User: What surface does this minibinder cover on its target, a DNA-binding PadR family transcriptional regulator from Actinomycetota?

Target: MRRQTYLILLALASGPLHGYGIVQRVGELSDGGVRIGAGTLYGALDRLAGDGLVEASGEEVVRGRNRRYYRLTGAGREAVAEETARLENLAAAARRLLGQARTEWGTA

Starting binder: SLEAVKERFDYLAEQNTEEALEAGEKFVDNIHEALIDLAEALKKEKSAKALRKQFEQVLDIAKPFFKSFGAGGVIDMKLDFFDEDIEKILQ

The predicted pose of the binder on its target:
């Protein structure tokens, strides 16, 4: 799963958000490292909805315009959980490899 | 200029591809960022209103293009993003 896709899905894990709210949450989750434009987000949400991972979760009128909210589906929550587990396993493997390299230098 | 913006979207509409849709989305986002950078530099409500009007004119030109791809709903999101960025600058 691409990092941007994972961050969008993760931003929705705590509840529904509108587009700008998703961008703000992605920025927070990436420590300011990721900023998504409206067009990129709209295309990503459209694809994620087509994949059944995200769905519309209501609308409100703001400044005379419709503001759509999005939420994770059950499949979306599973996809986040699976990617999180994959990243945890990768992090554990990285710590072992880095520890092995340090042991070779420090004890040999 | 708005004429250059229209020429760009006329060209992208002729391509009629997914790559053209992505290019149109990126082009508008780049204009958004440029206008927000200028609004941040000026930090005045009068200037922000003028820049918002310019962005609306760009969106009016872009709207038929996005609608032709079934993506007309992106227009509201793009304007909402612009308004939120402006609000943060002026607070």
């Amino acid at each position: 799963m691409r990092r941007q896709t994972y961050l969008i899905l993760l931003a929705l894990a705590s509840g529904p958000l509108h587009g700008y709210g998703i961008v703000q949450r992605v920025g927070e989750l990436s420590d300011g490292g990721v900023r998504i434009g409206a067009g990129t987000l709209y295309g990503a949400l459209d694809r994620l909805a087509g994949d059944g991972l995200v769905e519309a979760s209501g609308e409100e009128v703001v400044r005379g315009r419709n503001r759509r909210y999005y939420r994770l589906t059950g499949a979306g929550r599973e996809a986040v959980a699976e990617e999180t587990a994959r990243l945890e396993n990768l992090a554990a493997a990285a710590r072992r490899l880095l520890g092995q390299a340090r042991t070779e230098w420090g004890t040999a | 200029s708005l004429e250059a913006v229209k020429e760009r979207f006329d060209y992208l509409a002729e391509q009629n591809t997914e790559e053209a849709l992505e290019a149109g989305e990126k082009f508008v986002d780049n204009i958004h960022e440029a206008l927000i950078d200028l609004a941040e530099a000026l930090k005045k409500e009068k200037s922000a209103k003028a820049l918002r009007k310019q962005f609306e004119q760009v969106l009016d030109i872009a709207k038929p293009f996005f609608k032709s791809f079934g993506a007309g709903g992106v227009i509201d999101m793009k304007l909402d993003f612009f308004d939120e960025d402006i609000e943060k600058i002026l607070q």

Reply: It covers a helical patch of tyrosines and small residues, bordered by arginines. Binder helix 4 supplies most contacts: its Phe81 rests against target Gly19, Tyr20, Val23 and Ala38, and its Met77 against Ala38, Leu41 and Tyr42. Binder Asp80, Asp83, Glu84 and Glu87 form salt bridges with the target's cluster of Arg63, Arg65 and Arg67. Every structure, gain, loss and lack of change described here is computed rather than measured.

User: What does V74Y+K88N do to the binder?

Reply: It is predicted to be deleterious. On helix 4, Val74 packs against target Tyr42, whereas the larger tyrosine meets Ala38 and Gly39 instead. The short Asn88 hardly reaches target Tyr20, where lysine rested. Either mutation could be responsible.

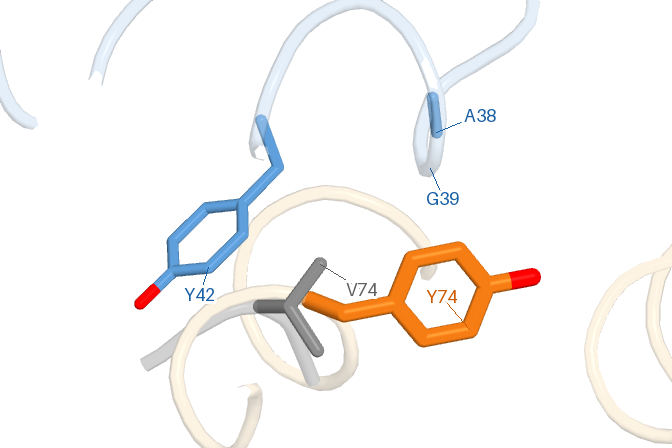
V74Y is shown with the old side chain in gray, the new one in orange, and target Ala38, Gly39 and Tyr42 in blue. Each close-up shows one of several predicted models, with close polar atoms joined by dashes; a bond that most other predictions lack is treated as absent in the text.

User: And E25Y+K88R?

Reply: This variant is expected to help and becomes the best design so far. On helix 2, Glu25 touches only target Gly39, while tyrosine also covers Tyr42 and Gly43. Glycines leave backbone exposed, which may suit a flat ring. Arg88 gives up the contact with target Tyr20 and sits near the like-charged Arg35. Tyr25 looks the likelier contributor, but the two mutations are not separated.

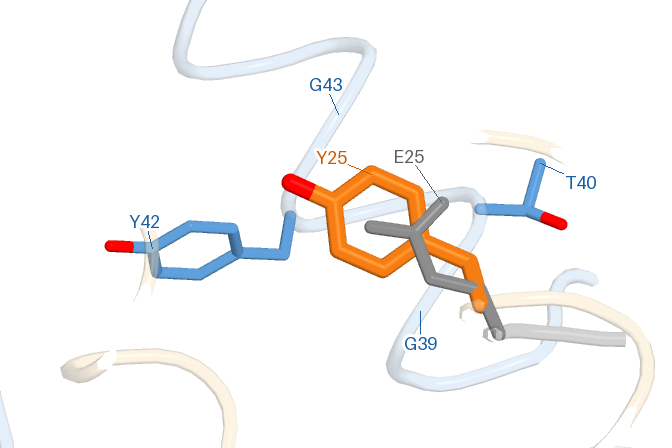
E25Y is shown beside target Gly39, Thr40, Tyr42 and Gly43.

User: What about adding L79F?

Reply: By the model, that variant is far less likely to bind. Leu79 on helix 4 lies against target Arg65. With phenylalanine, the binder cannot be placed reliably, so contacts offer no explanation. Leucine stays.

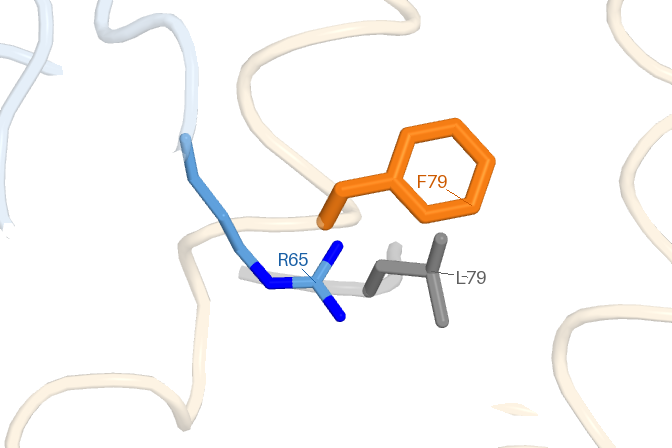
L79F is shown with target Arg65.

User: How does E33F fare?

Reply: It is predicted to be beneficial and is carried forward. Glu33 on helix 2 only grazes target Arg35, while phenylalanine settles against both Arg35 and Gly37 in that loop. The ring probably offers a broader surface to the arginine's aliphatic stem and the glycine's backbone. Binder Asp85 also gains packing against target Tyr20.

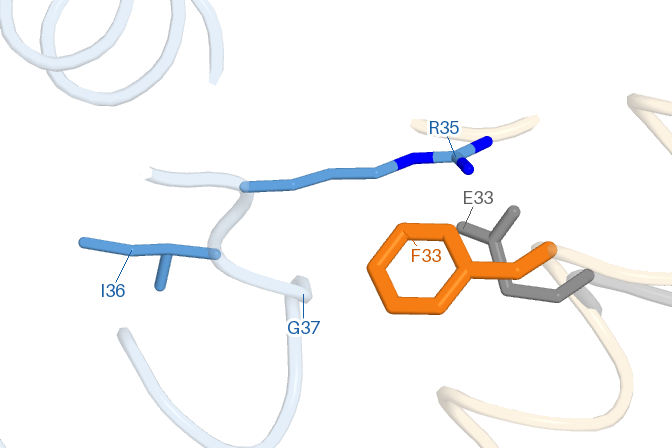
E33F appears beside target Arg35, Ile36 and Gly37.

User: What happens with G73L+L79E?

Reply: The pair is expected to hurt badly. On helix 4, Gly73 skims target Tyr42, whereas leucine reaches Tyr70. Glu79 makes only faint contact with target Arg65 and Asn66, despite a charge that complements arginine. The binder shifts, and its Asp76 and Lys78 lose their respective contacts with target Arg65 and Ala38. Added bulk or lost leucine packing could be the cause.

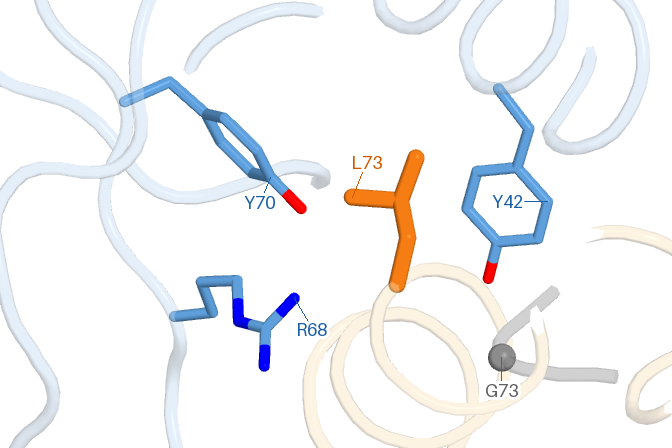
G73L is drawn with target Tyr42, Arg68 and Tyr70.

User: And L79F, now that Phe33 is present?

Reply: Here it is predicted to be neutral and is not kept. Phenylalanine lies against target Arg65 just as leucine does. The position can apparently accept a ring, though contacts do not explain the contrast with the earlier result.

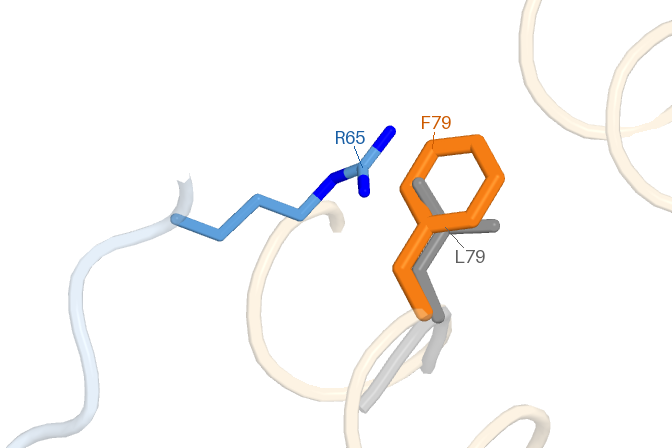
L79F appears next to target Arg65.

User: What does Y25Q do?

Reply: It is predicted to be strongly deleterious. Glutamine touches target Gly39 and Thr40 but abandons Tyr42 and Gly43. The binder moves, its Glu22 trading target Arg47 for Arg2 and its Met77 leaving Ala38. In this design, the ring may help set the binder's position.

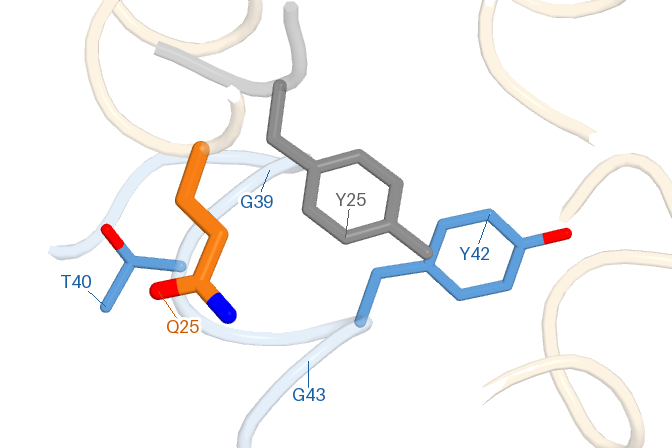
Y25Q is shown with target Gly39, Thr40, Tyr42 and Gly43.

User: How about D37E?

Reply: The model makes this variant much less likely to bind. Asp37 on helix 2 forms a salt bridge with target Arg35, while glutamate, one methylene longer, finds no lasting partner. The binder repositions, with its Tyr25 leaving target Tyr42 and its Met77 leaving Ala38. Keeping the charge seems insufficient in this background.

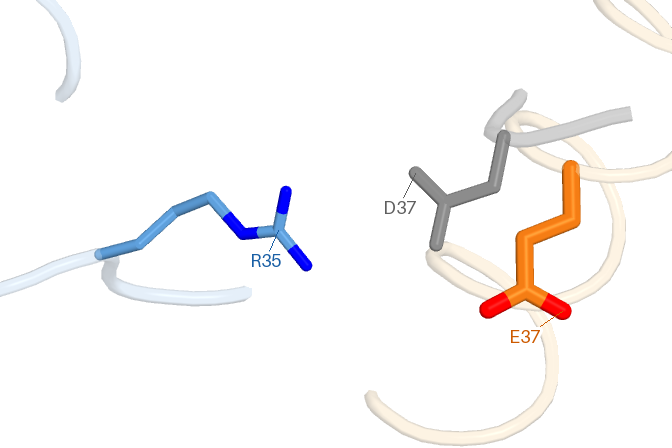
D37E is drawn with target Arg35.

User: What about H32F+K78Y?

Reply: Together they are expected to help, and both join the best design so far. Lys78 on helix 4 touches target Ala38. Tyrosine keeps that contact, extends over Gly39 and hydrogen bonds to its backbone. Binder Asp29 also gains contact with that glycine. Position 32 on helix 2 has no consistent target contact before or after, so Tyr78 offers the clearer explanation, although Phe32 could contribute indirectly.

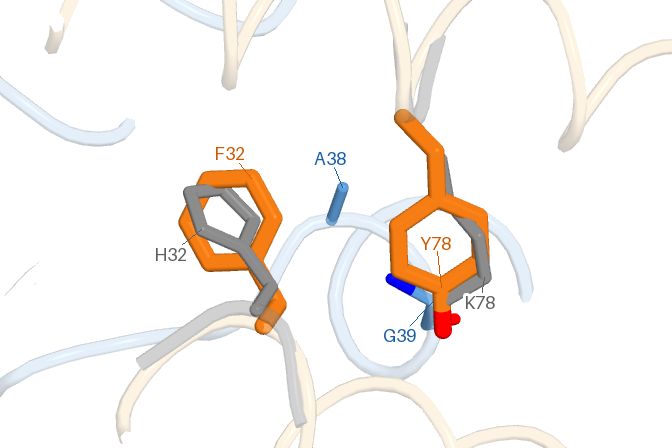
K78Y and H32F are shown with target Ala38 and Gly39.

User: And D80Q+D85W?

Reply: This variant is predicted to be deleterious. On helix 4, Gln80 exchanges salt bridges to target Arg63 and Arg67 for packing against Arg65 and a hydrogen bond to the Asn66 backbone. Trp85 spreads across target Tyr20, Val23 and Arg35 but lacks aspartate's hydrogen bond to Tyr20. The extra packing apparently fails to repay the lost polar interactions.

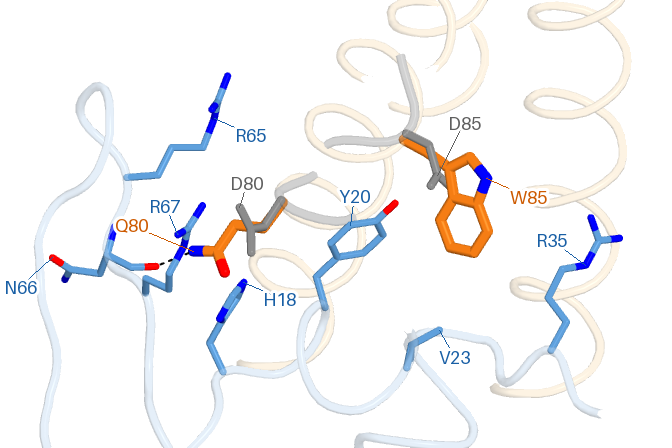
D80Q and D85W appear among target His18, Tyr20, Val23, Arg35, Arg65, Asn66 and Arg67.

User: What comes of Y25S+L79Y?

Reply: The predicted effect is neutral, so neither is kept. Ser25 retains only target Gly39, Tyr79 takes over leucine's contact with target Arg65, and binder Ala71 now meets target Tyr42. The ring at 25 thus seems dispensable here, perhaps because binder Tyr78 also covers the glycine or because the other changes compensate.

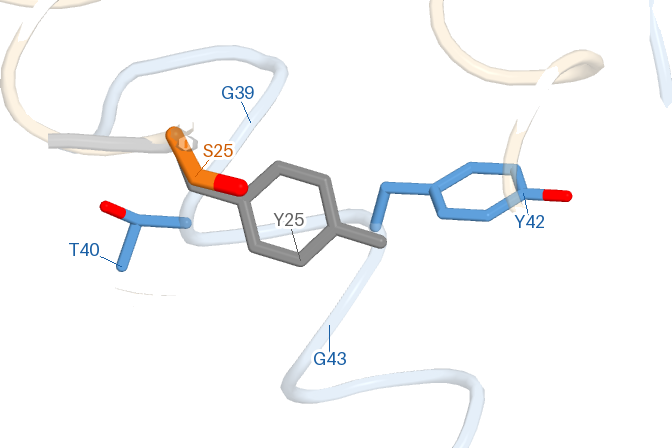
Y25S is shown beside target Gly39, Thr40, Tyr42 and Gly43.

User: How does D37E+E84M compare?

Reply: By the model, it is about as likely to bind as the best design so far, which stands. Glu37 again lacks the bridge to target Arg35. Met84 on helix 4 keeps glutamate's packing against target Tyr20 but loses its bridges to Arg63 and Arg67, which binder Asp80 may cover. D37E's earlier penalty appears to depend on context.

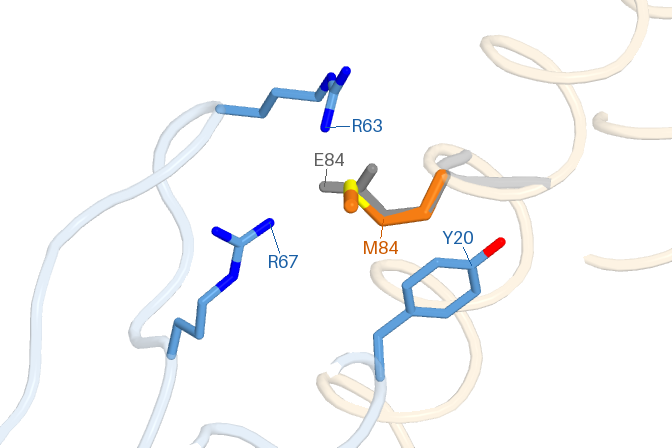
E84M is drawn with target Tyr20, Arg63 and Arg67.

User: What about L79D+F81K?

Reply: It is expected to hurt greatly. Asp79 still touches target Arg65. Lys81 reaches target Tyr20, Val23 and Ala38 but loses Gly19, and it puts a charge where a ring met a largely nonpolar surface. That is a plausible cost, though the pair does not isolate it. Binder Asp80 also loses its bridge to target Arg63.

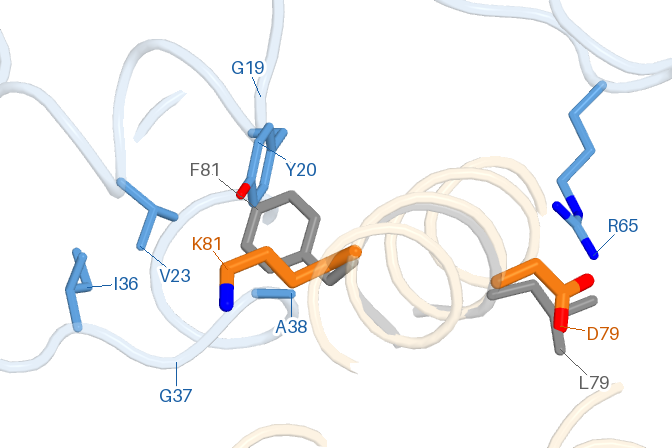
F81K and L79D are shown with target Gly19, Tyr20, Val23, Ile36, Gly37, Ala38 and Arg65.

User: And D29H+E87W?

Reply: A strongly deleterious effect is predicted. Asp29 on helix 2 hydrogen bonds to the backbone of target Ala38, Gly39 and Thr40, and to the Thr40 side chain. A small carboxylate suits such a helix start, where backbone amides lack partners. Histidine merely brushes target Gly37. On helix 4, Trp87 forfeits glutamate's bridge to target Arg63 and finds no stable replacement. Both losses may matter.

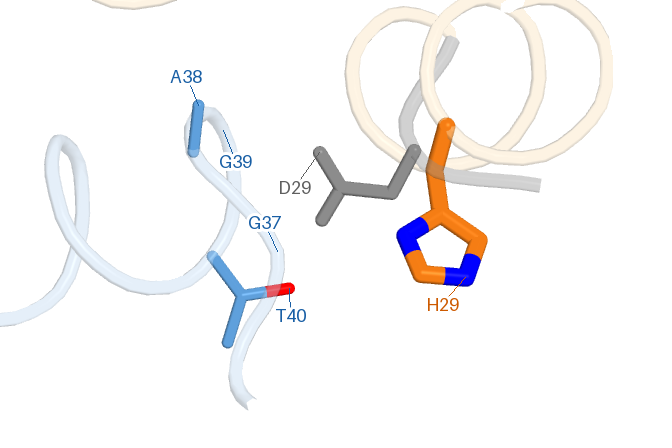
D29H appears beside target Gly37, Ala38, Gly39 and Thr40.

User: What does E22V+D37E do?

Reply: It is expected to make little difference and is not adopted. Helix 2 loses the bridges from Glu22 to target Arg47 and from Asp37 to target Arg35, and neither replacement holds a contact. Binder Asp85 picks up a bridge to that same Arg35, possibly compensating.

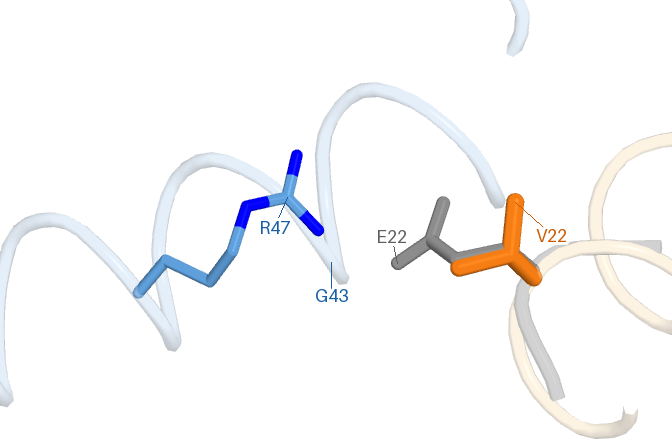
E22V is shown with target Gly43 and Arg47.

User: And E22D alone?

Reply: This mutation is predicted to be neutral, and Glu22 stays. The shorter aspartate preserves the salt bridge to target Arg47, suggesting that either length fits.

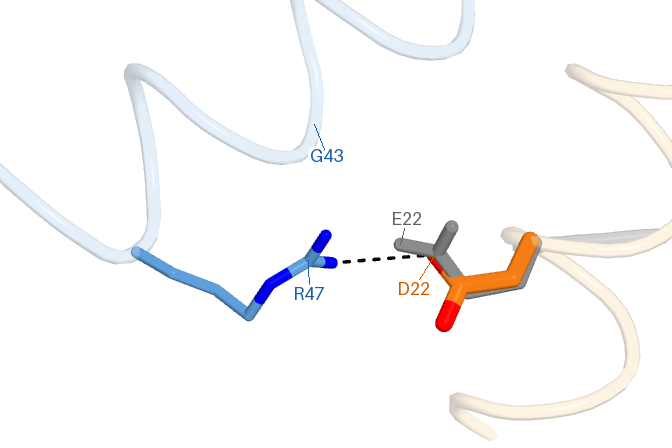
E22D is drawn with target Gly43 and Arg47.

User: How about Y25E+Y78K?

Reply: The variant is far less likely to bind, by the model. It restores the starting charged residues in place of both tyrosines over target Gly39. No dependable arrangement of the complex emerges, so lost aromatic packing is only a possible reason.

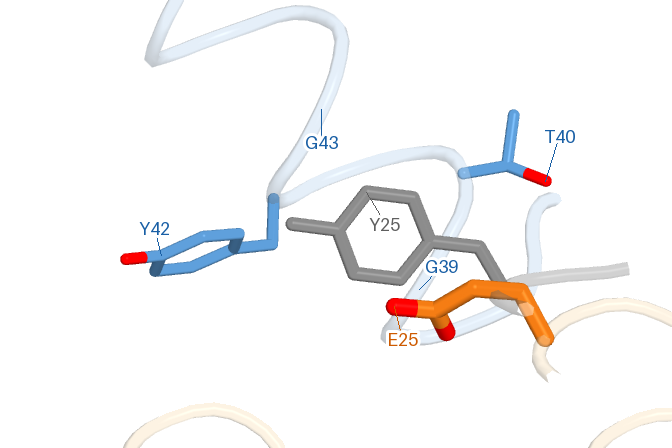
Y25E appears with target Gly39, Thr40, Tyr42 and Gly43.

User: What happens with D29A+R52H?

Reply: The pair is expected to hurt. Alanine cannot make Asp29's hydrogen bonds and has no persistent contact. Neither does His52 on helix 3, although it removes a positive charge near target Arg65. Binder Tyr78 also loses its hydrogen bond to target Gly39. Any relief from repulsion seems outweighed by the lost bonds.

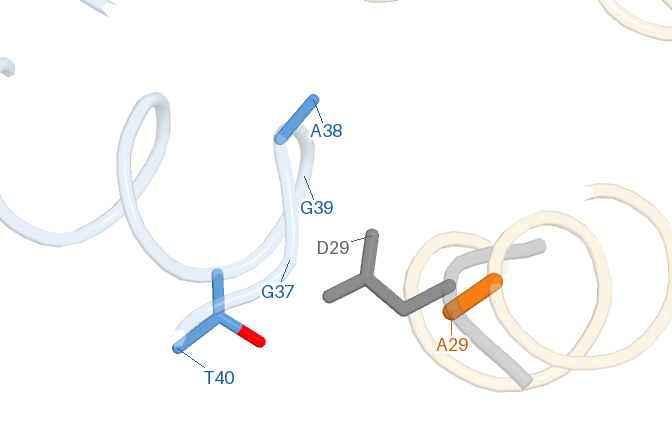
D29A is shown beside target Gly37, Ala38, Gly39 and Thr40.

User: Which design is best overall?

Reply: The one carrying E25Y+H32F+E33F+K78Y+K88R. The model finds it far more likely to bind than the starting design and predicts its interface with confidence.

Final binder: SLEAVKERFDYLAEQNTEEALEAGYKFVDNIFFALIDLAEALKKEKSAKALRKQFEQVLDIAKPFFKSFGAGGVIDMYLDFFDEDIERILQ

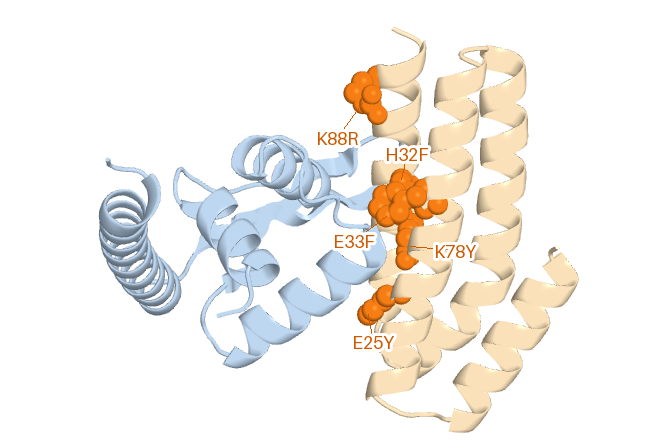
The final complex shows the target in pale blue and the binder in pale orange, with side chains that differ from the start as orange spheres.

User: So what does this target want from a binder?

Reply: The predictions favor aromatic side chains over the glycine-rich target stretch from Arg35 to Gly43. Binder Phe33 helps on its own, while Tyr25 and Tyr78 each arrive in a beneficial pair. They also favor a small hydrogen bond acceptor, binder Asp29, at the start of the target helix, and nonpolar packing from binder Met77 and Phe81 around target Ala38.

Along helix 4, the favored design has acids at 80, 83, 84 and 87 facing the target's arginines, and Asp85 bonding to target Tyr20. Not every salt bridge appears necessary, since those from binder positions 22, 37 and 84 disappear in neutral variants. Leucine is the safest choice at binder position 79, with rings tolerated in some backgrounds.

The predictions argue against replacing Asp29, reverting both tyrosines, putting charges at 79 and 81, or replacing Asp80 and Asp85 together, though all of that evidence comes from paired mutations. They also disfavor changes that shift the binder's position, as Y25Q, G73L+L79E and D37E alone each do.